The site on ATP23, a mitochondrial inner membrane protease from Malassezia globosa, poses a mixed chemical problem. Its aromatic and aliphatic side chains lie among acids, bases and histidines, so a binder must cover greasy surface without stranding polar groups away from water. The binder here is a 70-residue miniprotein that meets the site with two helices. All structures and changes in binding are computed, not measured.

Target sequence: MTDDTADPFVVRWLTWCSQALQSHKYPIRSLVDVSSPLSPDTETREDVIARGRCEQWKEDLLRTSPMVRFMVKHLTLIQCNPLSPREDSASQGTPPKLLIASCPPDIAGGFSPSPPERPTAESGILLCANRIFSKAHLEDTISHEMIHWWDHCRFKVDWGNLRHHACSEIRAASLSGDCNWTREINRRHFALSKQHQNCVKRRGILSVRGNPACKSEEMAMKVVEDVWDSCFHDTRPFDEYEFDSI

Starting binder: MSLEIRVRGVRVRVPPEVAEKDGEMLKRIARAARRARERGDKEAARLLAKIFAAAAKNFGYEVEINEEEI

Each design mutates the parent sequence, meaning the best binder so far.

## Design 1: L47I

With L47I, in binder helix 2, predicted affinity decreases sharply. The leucine rests against target P66, M67 and F70, whereas the isoleucine variant cannot be placed reliably. Branching next to the backbone may fit this helical position poorly, but there are no trustworthy new contacts to confirm that.

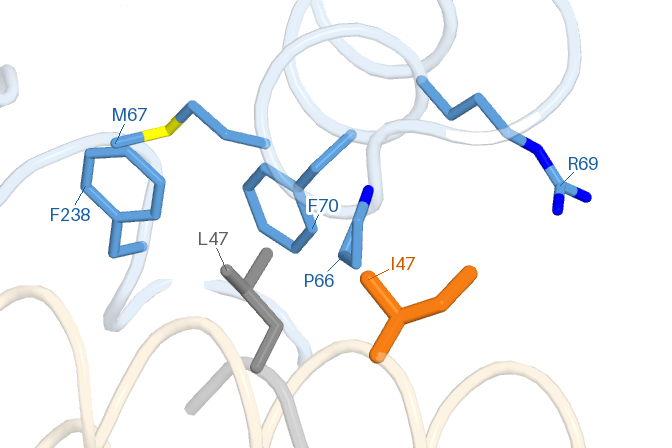
L47I near target P66, M67 and F70, with the old side chain gray, the new one orange and target residues blue. In every panel, a dashed line is a polar contact in that particular model; the description keeps to bonds found in a majority of the models.

## Design 2: L47D

L47D puts an acid at the same position, and predicted affinity increases. The aspartate keeps target P66, gives up M67 and F70, and forms a salt bridge with R69. The binder shifts, and its R31 pairs with target E242. At the rim of a hydrophobic patch, charge pairing seems to outweigh the lost packing. This design becomes the parent sequence.

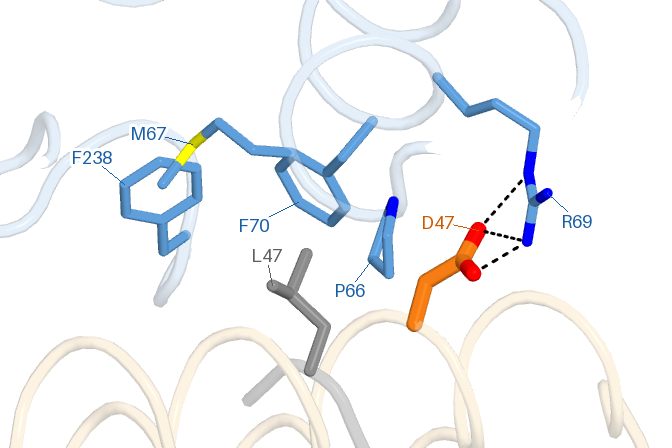
L47D beside target P66, M67, R69 and F70.

## Design 3: A44L

Enlarging a helix 2 residue with A44L brings a large decrease in predicted affinity. The alanine only grazes target K73 and Y241, while leucine lies against F70 and Y241. However, binder D22 and R28 lose their hydrogen bonds to target H233, so the local gain may come at the expense of helix 1.

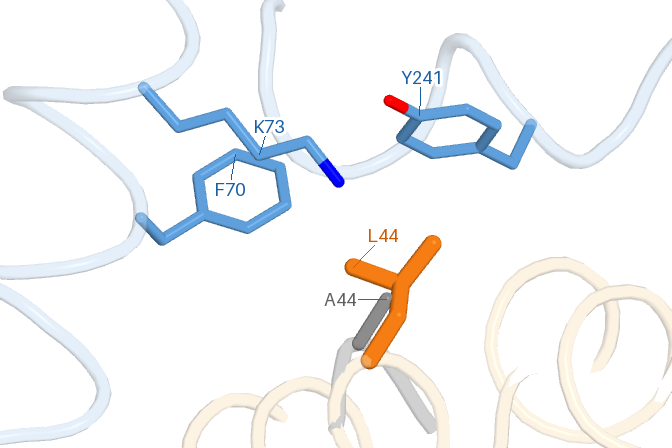
A44L with target F70, K73 and Y241.

## Design 4: D22P

Predicted affinity probably decreases with D22P, in helix 1. The aspartate hydrogen-bonds to target Q197 and H233, but proline merely brushes H233. Proline has no polar side chain and no backbone amide hydrogen, so it may both remove bonds and strain the helix.

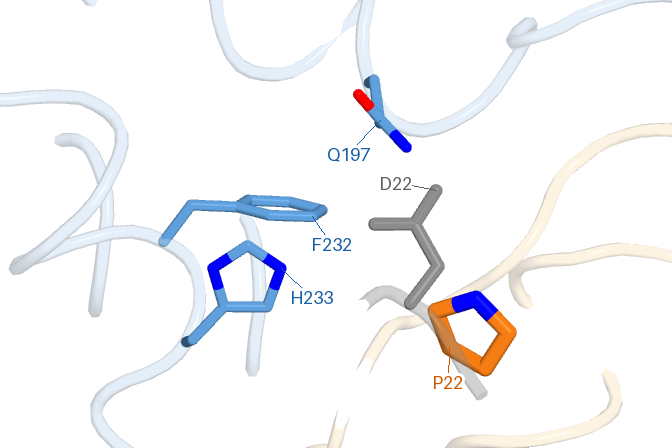
D22P near target Q197, F232 and H233.

## Design 5: R28E and N58A

Combining R28E in helix 1 with N58A in helix 2 greatly decreases predicted affinity. In the parent sequence, R28 bonds to target D239, T235 and the H233 backbone, while N58 bonds to the target's S176 backbone and touches N180 and H196. No dependable binding mode emerges for the variant. Charge repulsion, lost hydrogen bonds or both could be responsible.

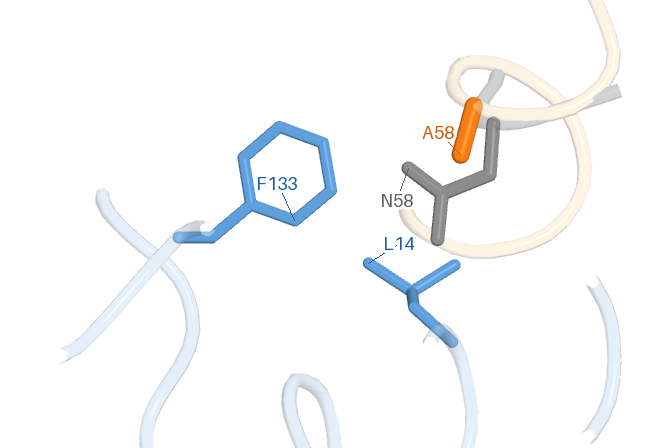
N58A with target L14 and F133, the old binder overlaid on the new pose.

## Design 6: R31E and D47L

R31E reverses a helix 1 charge, D47L restores the starting leucine, and predicted affinity decreases. The binder shifts, and the salt bridges from these positions to target E242 and R69 disappear. Binder L47 regains target M67 and F70, but E31 finds no lasting partner. The result agrees with design 2, although the cost cannot be divided between the mutations.

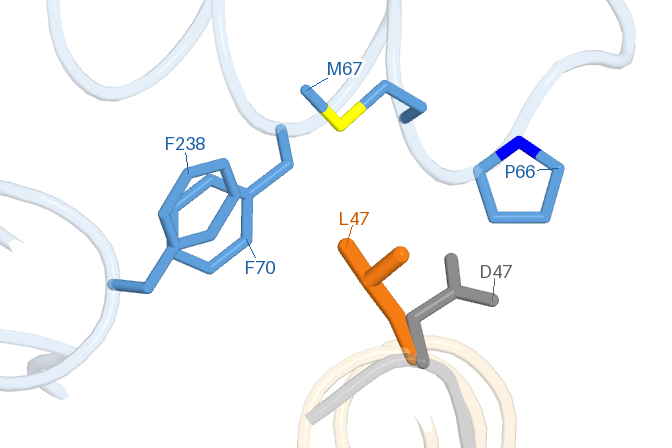
D47L near target P66, M67 and F70, with the old binder superimposed on the new pose.

## Design 7: M25A and K57E

The pair M25A and K57E leaves predicted affinity about the same. On helix 1, M25 spans target F232, H233 and T235, of which alanine keeps only H233. On helix 2, K57 has no stable contact, and glutamate just skims target N180 and W181. New packing between binder I29 and target F238 may offset the losses. Neither mutation is kept.

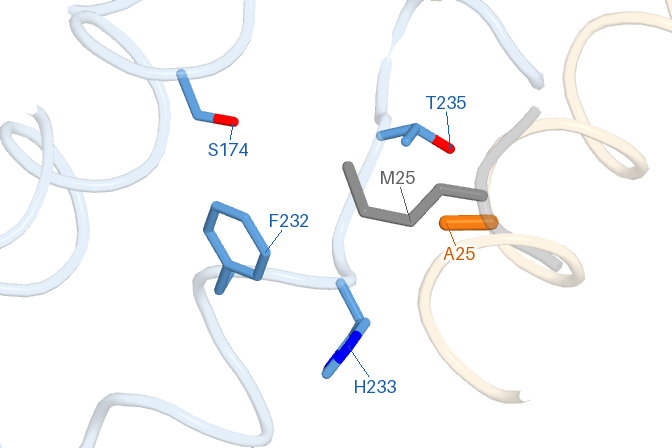
M25A beside target F232, H233 and T235.

## Design 8: A54K

A54K, in helix 2, decreases predicted affinity. Alanine makes no consistent contact, whereas lysine reaches target M67 and forms a salt bridge with D140. Meanwhile, binder D22 trades its hydrogen bonds to target Q197 and H233 for one to S193. As in design 3, an attractive local contact appears to unsettle the other helix.

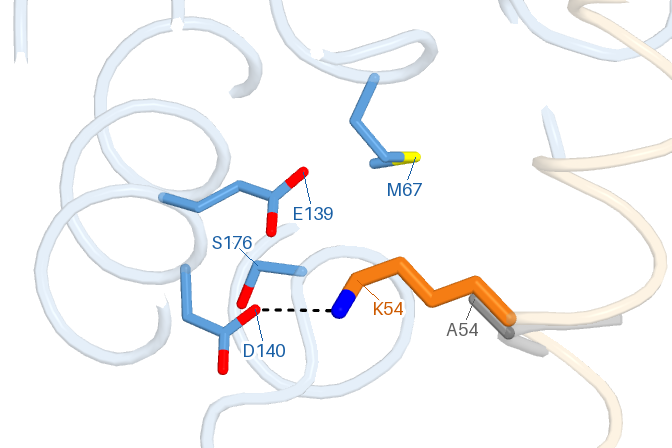
A54K with target M67, E139 and D140.

## Design 9: A36F and R39H

A steep decrease in predicted affinity follows A36F and R39H, both late in helix 1. The original residues touch target Y241, and R39 also pairs with target D244. In the shifted complex, both replacements meet target I246 instead, and the phenylalanine also meets F243. Added bulk or the lost charge may displace this end of the helix.

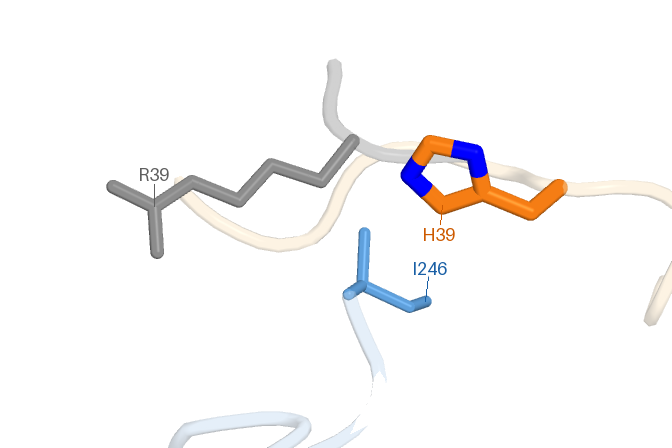
R39H and target I246, with the old binder laid over the new pose.

## Design 10: R39W and F59H

With R39W and F59H, predicted affinity decreases greatly. Tryptophan loses the arginine's hold on target Y241 and D244 and finds no substitute. On helix 2, histidine keeps the phenylalanine's contact with target H196 but not with F232. Either the missing salt bridge or the smaller, more polar ring could account for the drop.

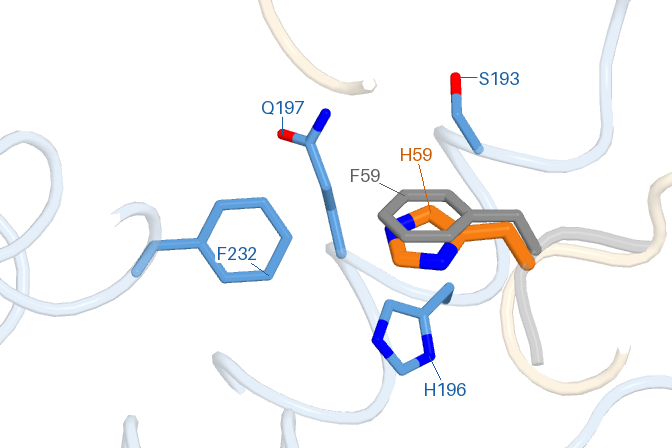
F59H near target H196, Q197 and F232.

## Design 11: N58Q

N58Q adds a single methylene, and predicted affinity decreases sharply. Asparagine fits against target N180 and H196 while bonding to the S176 backbone. With glutamine, the binder's placement becomes uncertain. Backbone partners have little freedom to move, so the same amide on a longer arm may overshoot.

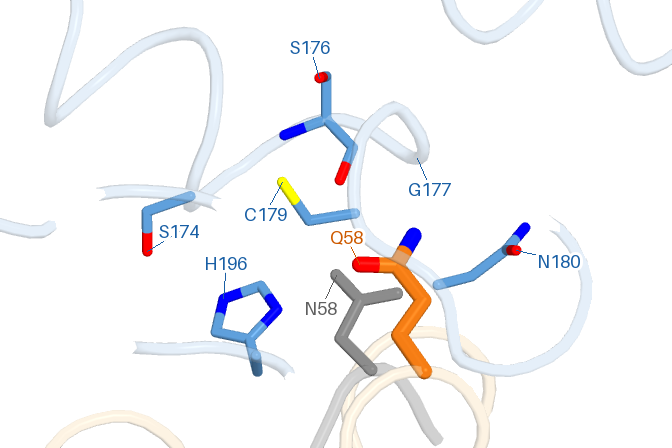
N58Q among target S176, N180 and H196.

## Design 12: R31H

Predicted affinity shows a large decrease with R31H. Arginine forms a salt bridge with target E242, while the shorter, mostly neutral histidine holds no target residue. The bridge from binder D41 to target K73 also goes. Reach and positive charge both seem useful here, at least in this parent sequence.

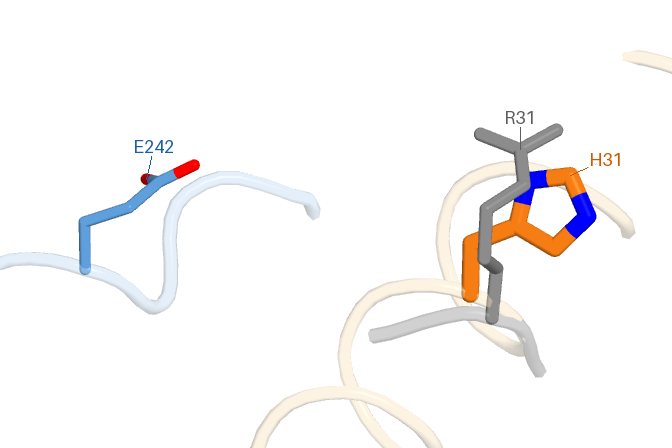
R31H and target E242.

## Design 13: A44L and A54K

When A44L and A54K are made together, predicted affinity increases. Where the alanines offer little contact, L44 covers target F70, and K54 meets target M67 and pairs with D140. Binder N58 gains a bond to the target's S174 backbone.

Each mutation alone is unfavorable in the same parent sequence, but together they preserve helix 1's bonds to target H233. Perhaps enlarging both ends of helix 2 lets it sit evenly. Both are carried forward.

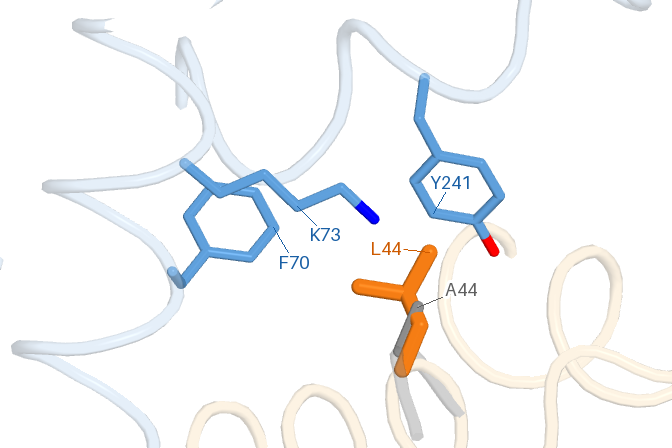
A44L beside target F70, K73 and Y241.

## Design 14: K50Y and A55I

K50Y and A55I, both in helix 2, give a slight increase in predicted affinity. Tyrosine leans on target P66 as the lysine does, and isoleucine reaches target L175 and F238 where alanine has no regular partner. The extra hydrophobic burial plausibly helps, though neither mutation is tested alone and some hydrogen bonds are lost elsewhere. Both join the parent sequence.

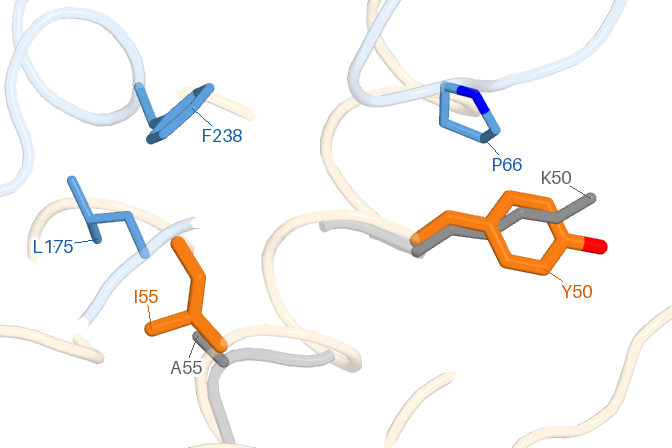
K50Y and A55I with target P66, L175 and F238.

## Design 15: I51A

Trimming helix 2 with I51A leaves predicted affinity essentially unchanged. Isoleucine touches target P66, M67, F70 and F238, and alanine retains only F238. The contacts do not explain why so much packing is dispensable. The parent sequence keeps I51.

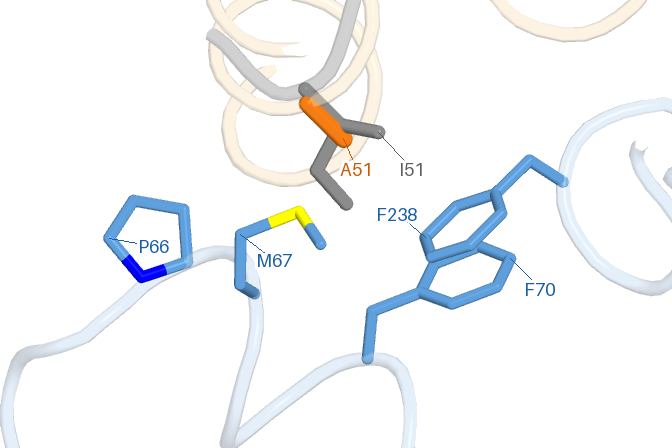
I51A against target P66, M67, F70 and F238.

## Design 16: A32N

Predicted affinity holds roughly steady with A32N, in helix 1. Alanine sits against target D239, and asparagine adds hydrogen bonds to the backbone of target F238, E240 and Y241. The cost of removing water from the amide may cancel the gain, as may like charges that draw close elsewhere, such as binder D41 and target E242. The mutation is not retained.

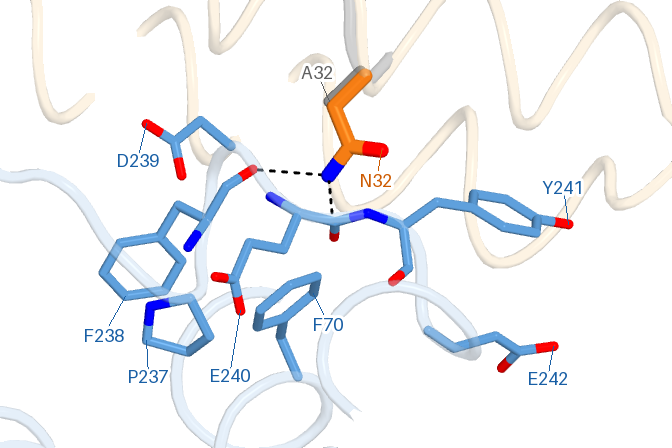
A32N near target F238, D239, E240 and Y241.

## Design 17: V18M

V18M, early in helix 1, increases predicted affinity. Valine rests on target F190, while methionine makes only glancing contact with S193, so the contacts offer no clear reason. Methionine's greater preference for helices is one possibility. This design becomes the parent sequence.

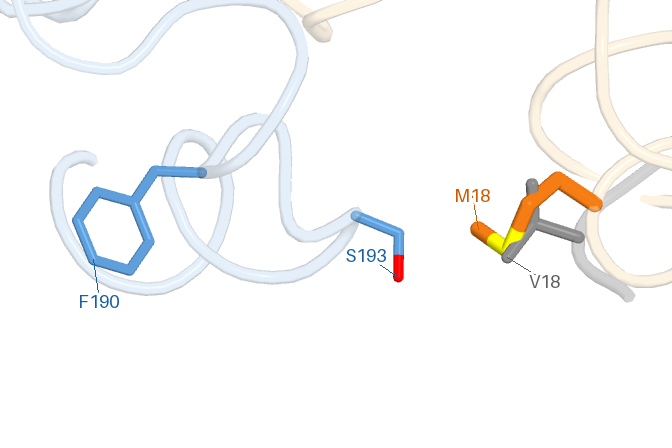
V18M with target F190 and S193.

## Design 18: D22E and N58E

Introducing both D22E and N58E decreases predicted affinity. The binder shifts, and E22 bonds to target Q197 in place of H233. Binder E58 exchanges the asparagine's bonds to target S174 and H196 for one to the G177 backbone, and it lies near target D140. Repulsion between those acids may contribute, although the two mutations are not separated.

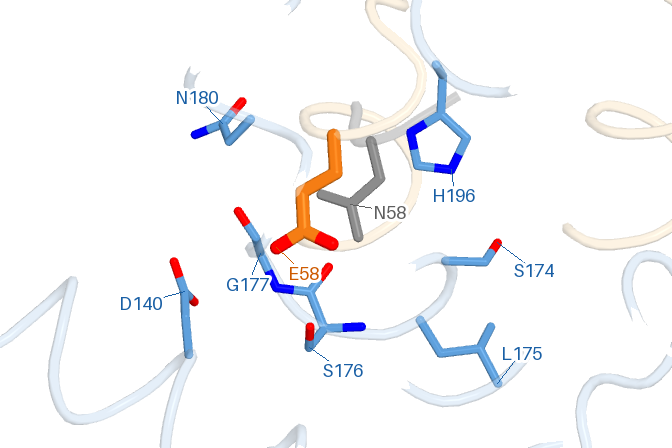
N58E among target D140, S174, G177 and H196.

## The resulting binder

Design 17 is the best overall, with predicted affinity far above that of the starting binder. It carries V18M, A44L, L47D, K50Y, A54K and A55I.

Final sequence: MSLEIRVRGVRVRVPPEMAEKDGEMLKRIARAARRARERGDKELARDLAYIFAKIAKNFGYEVEINEEEI

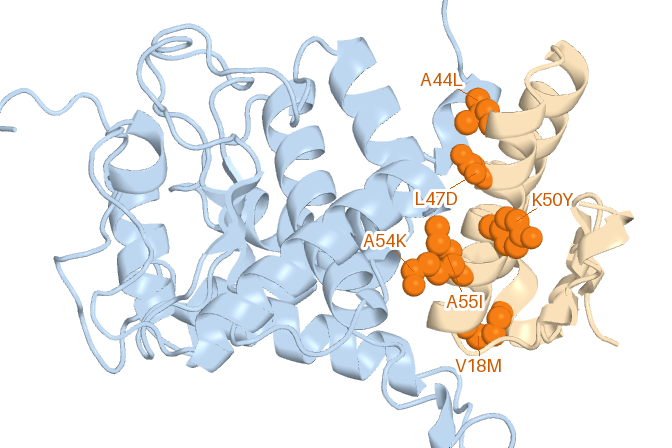
The whole final complex, with the target pale blue, the binder pale orange and side chains that differ from the start as orange spheres.

## What the predictions favor

On helix 2, the predictions favor a hydrophobic face bordered by complementary charges. Binder L44, L48, Y50, I51 and I55 cover target P66, M67, F70, L175 and F238, and the ring of binder F59 meets target H196 and F232. At the border, an acid at binder position 47 suits target R69, and a lysine at 54 suits target D140, although L44 and K54 are favored only as a pair. Position 58 does best with asparagine, a short, neutral amide that bonds to the target backbone.

On helix 1, they favor methionine at 18 and keeping D22 and R28 bonded to target H233. Arginines at 28 and 39 match target D239 and D244. Arginine is also preferred at 31, though its bridge to target E242 is not evident in the final complex.

Binder positions 25, 32, 51 and 57 tolerate the substitutions tried. The predictions disfavor isoleucine at 47, a longer side chain at 58, designs that remove these arginines, and probably proline at 22. They also caution against any new local contact that loosens the binder's hold around target H233.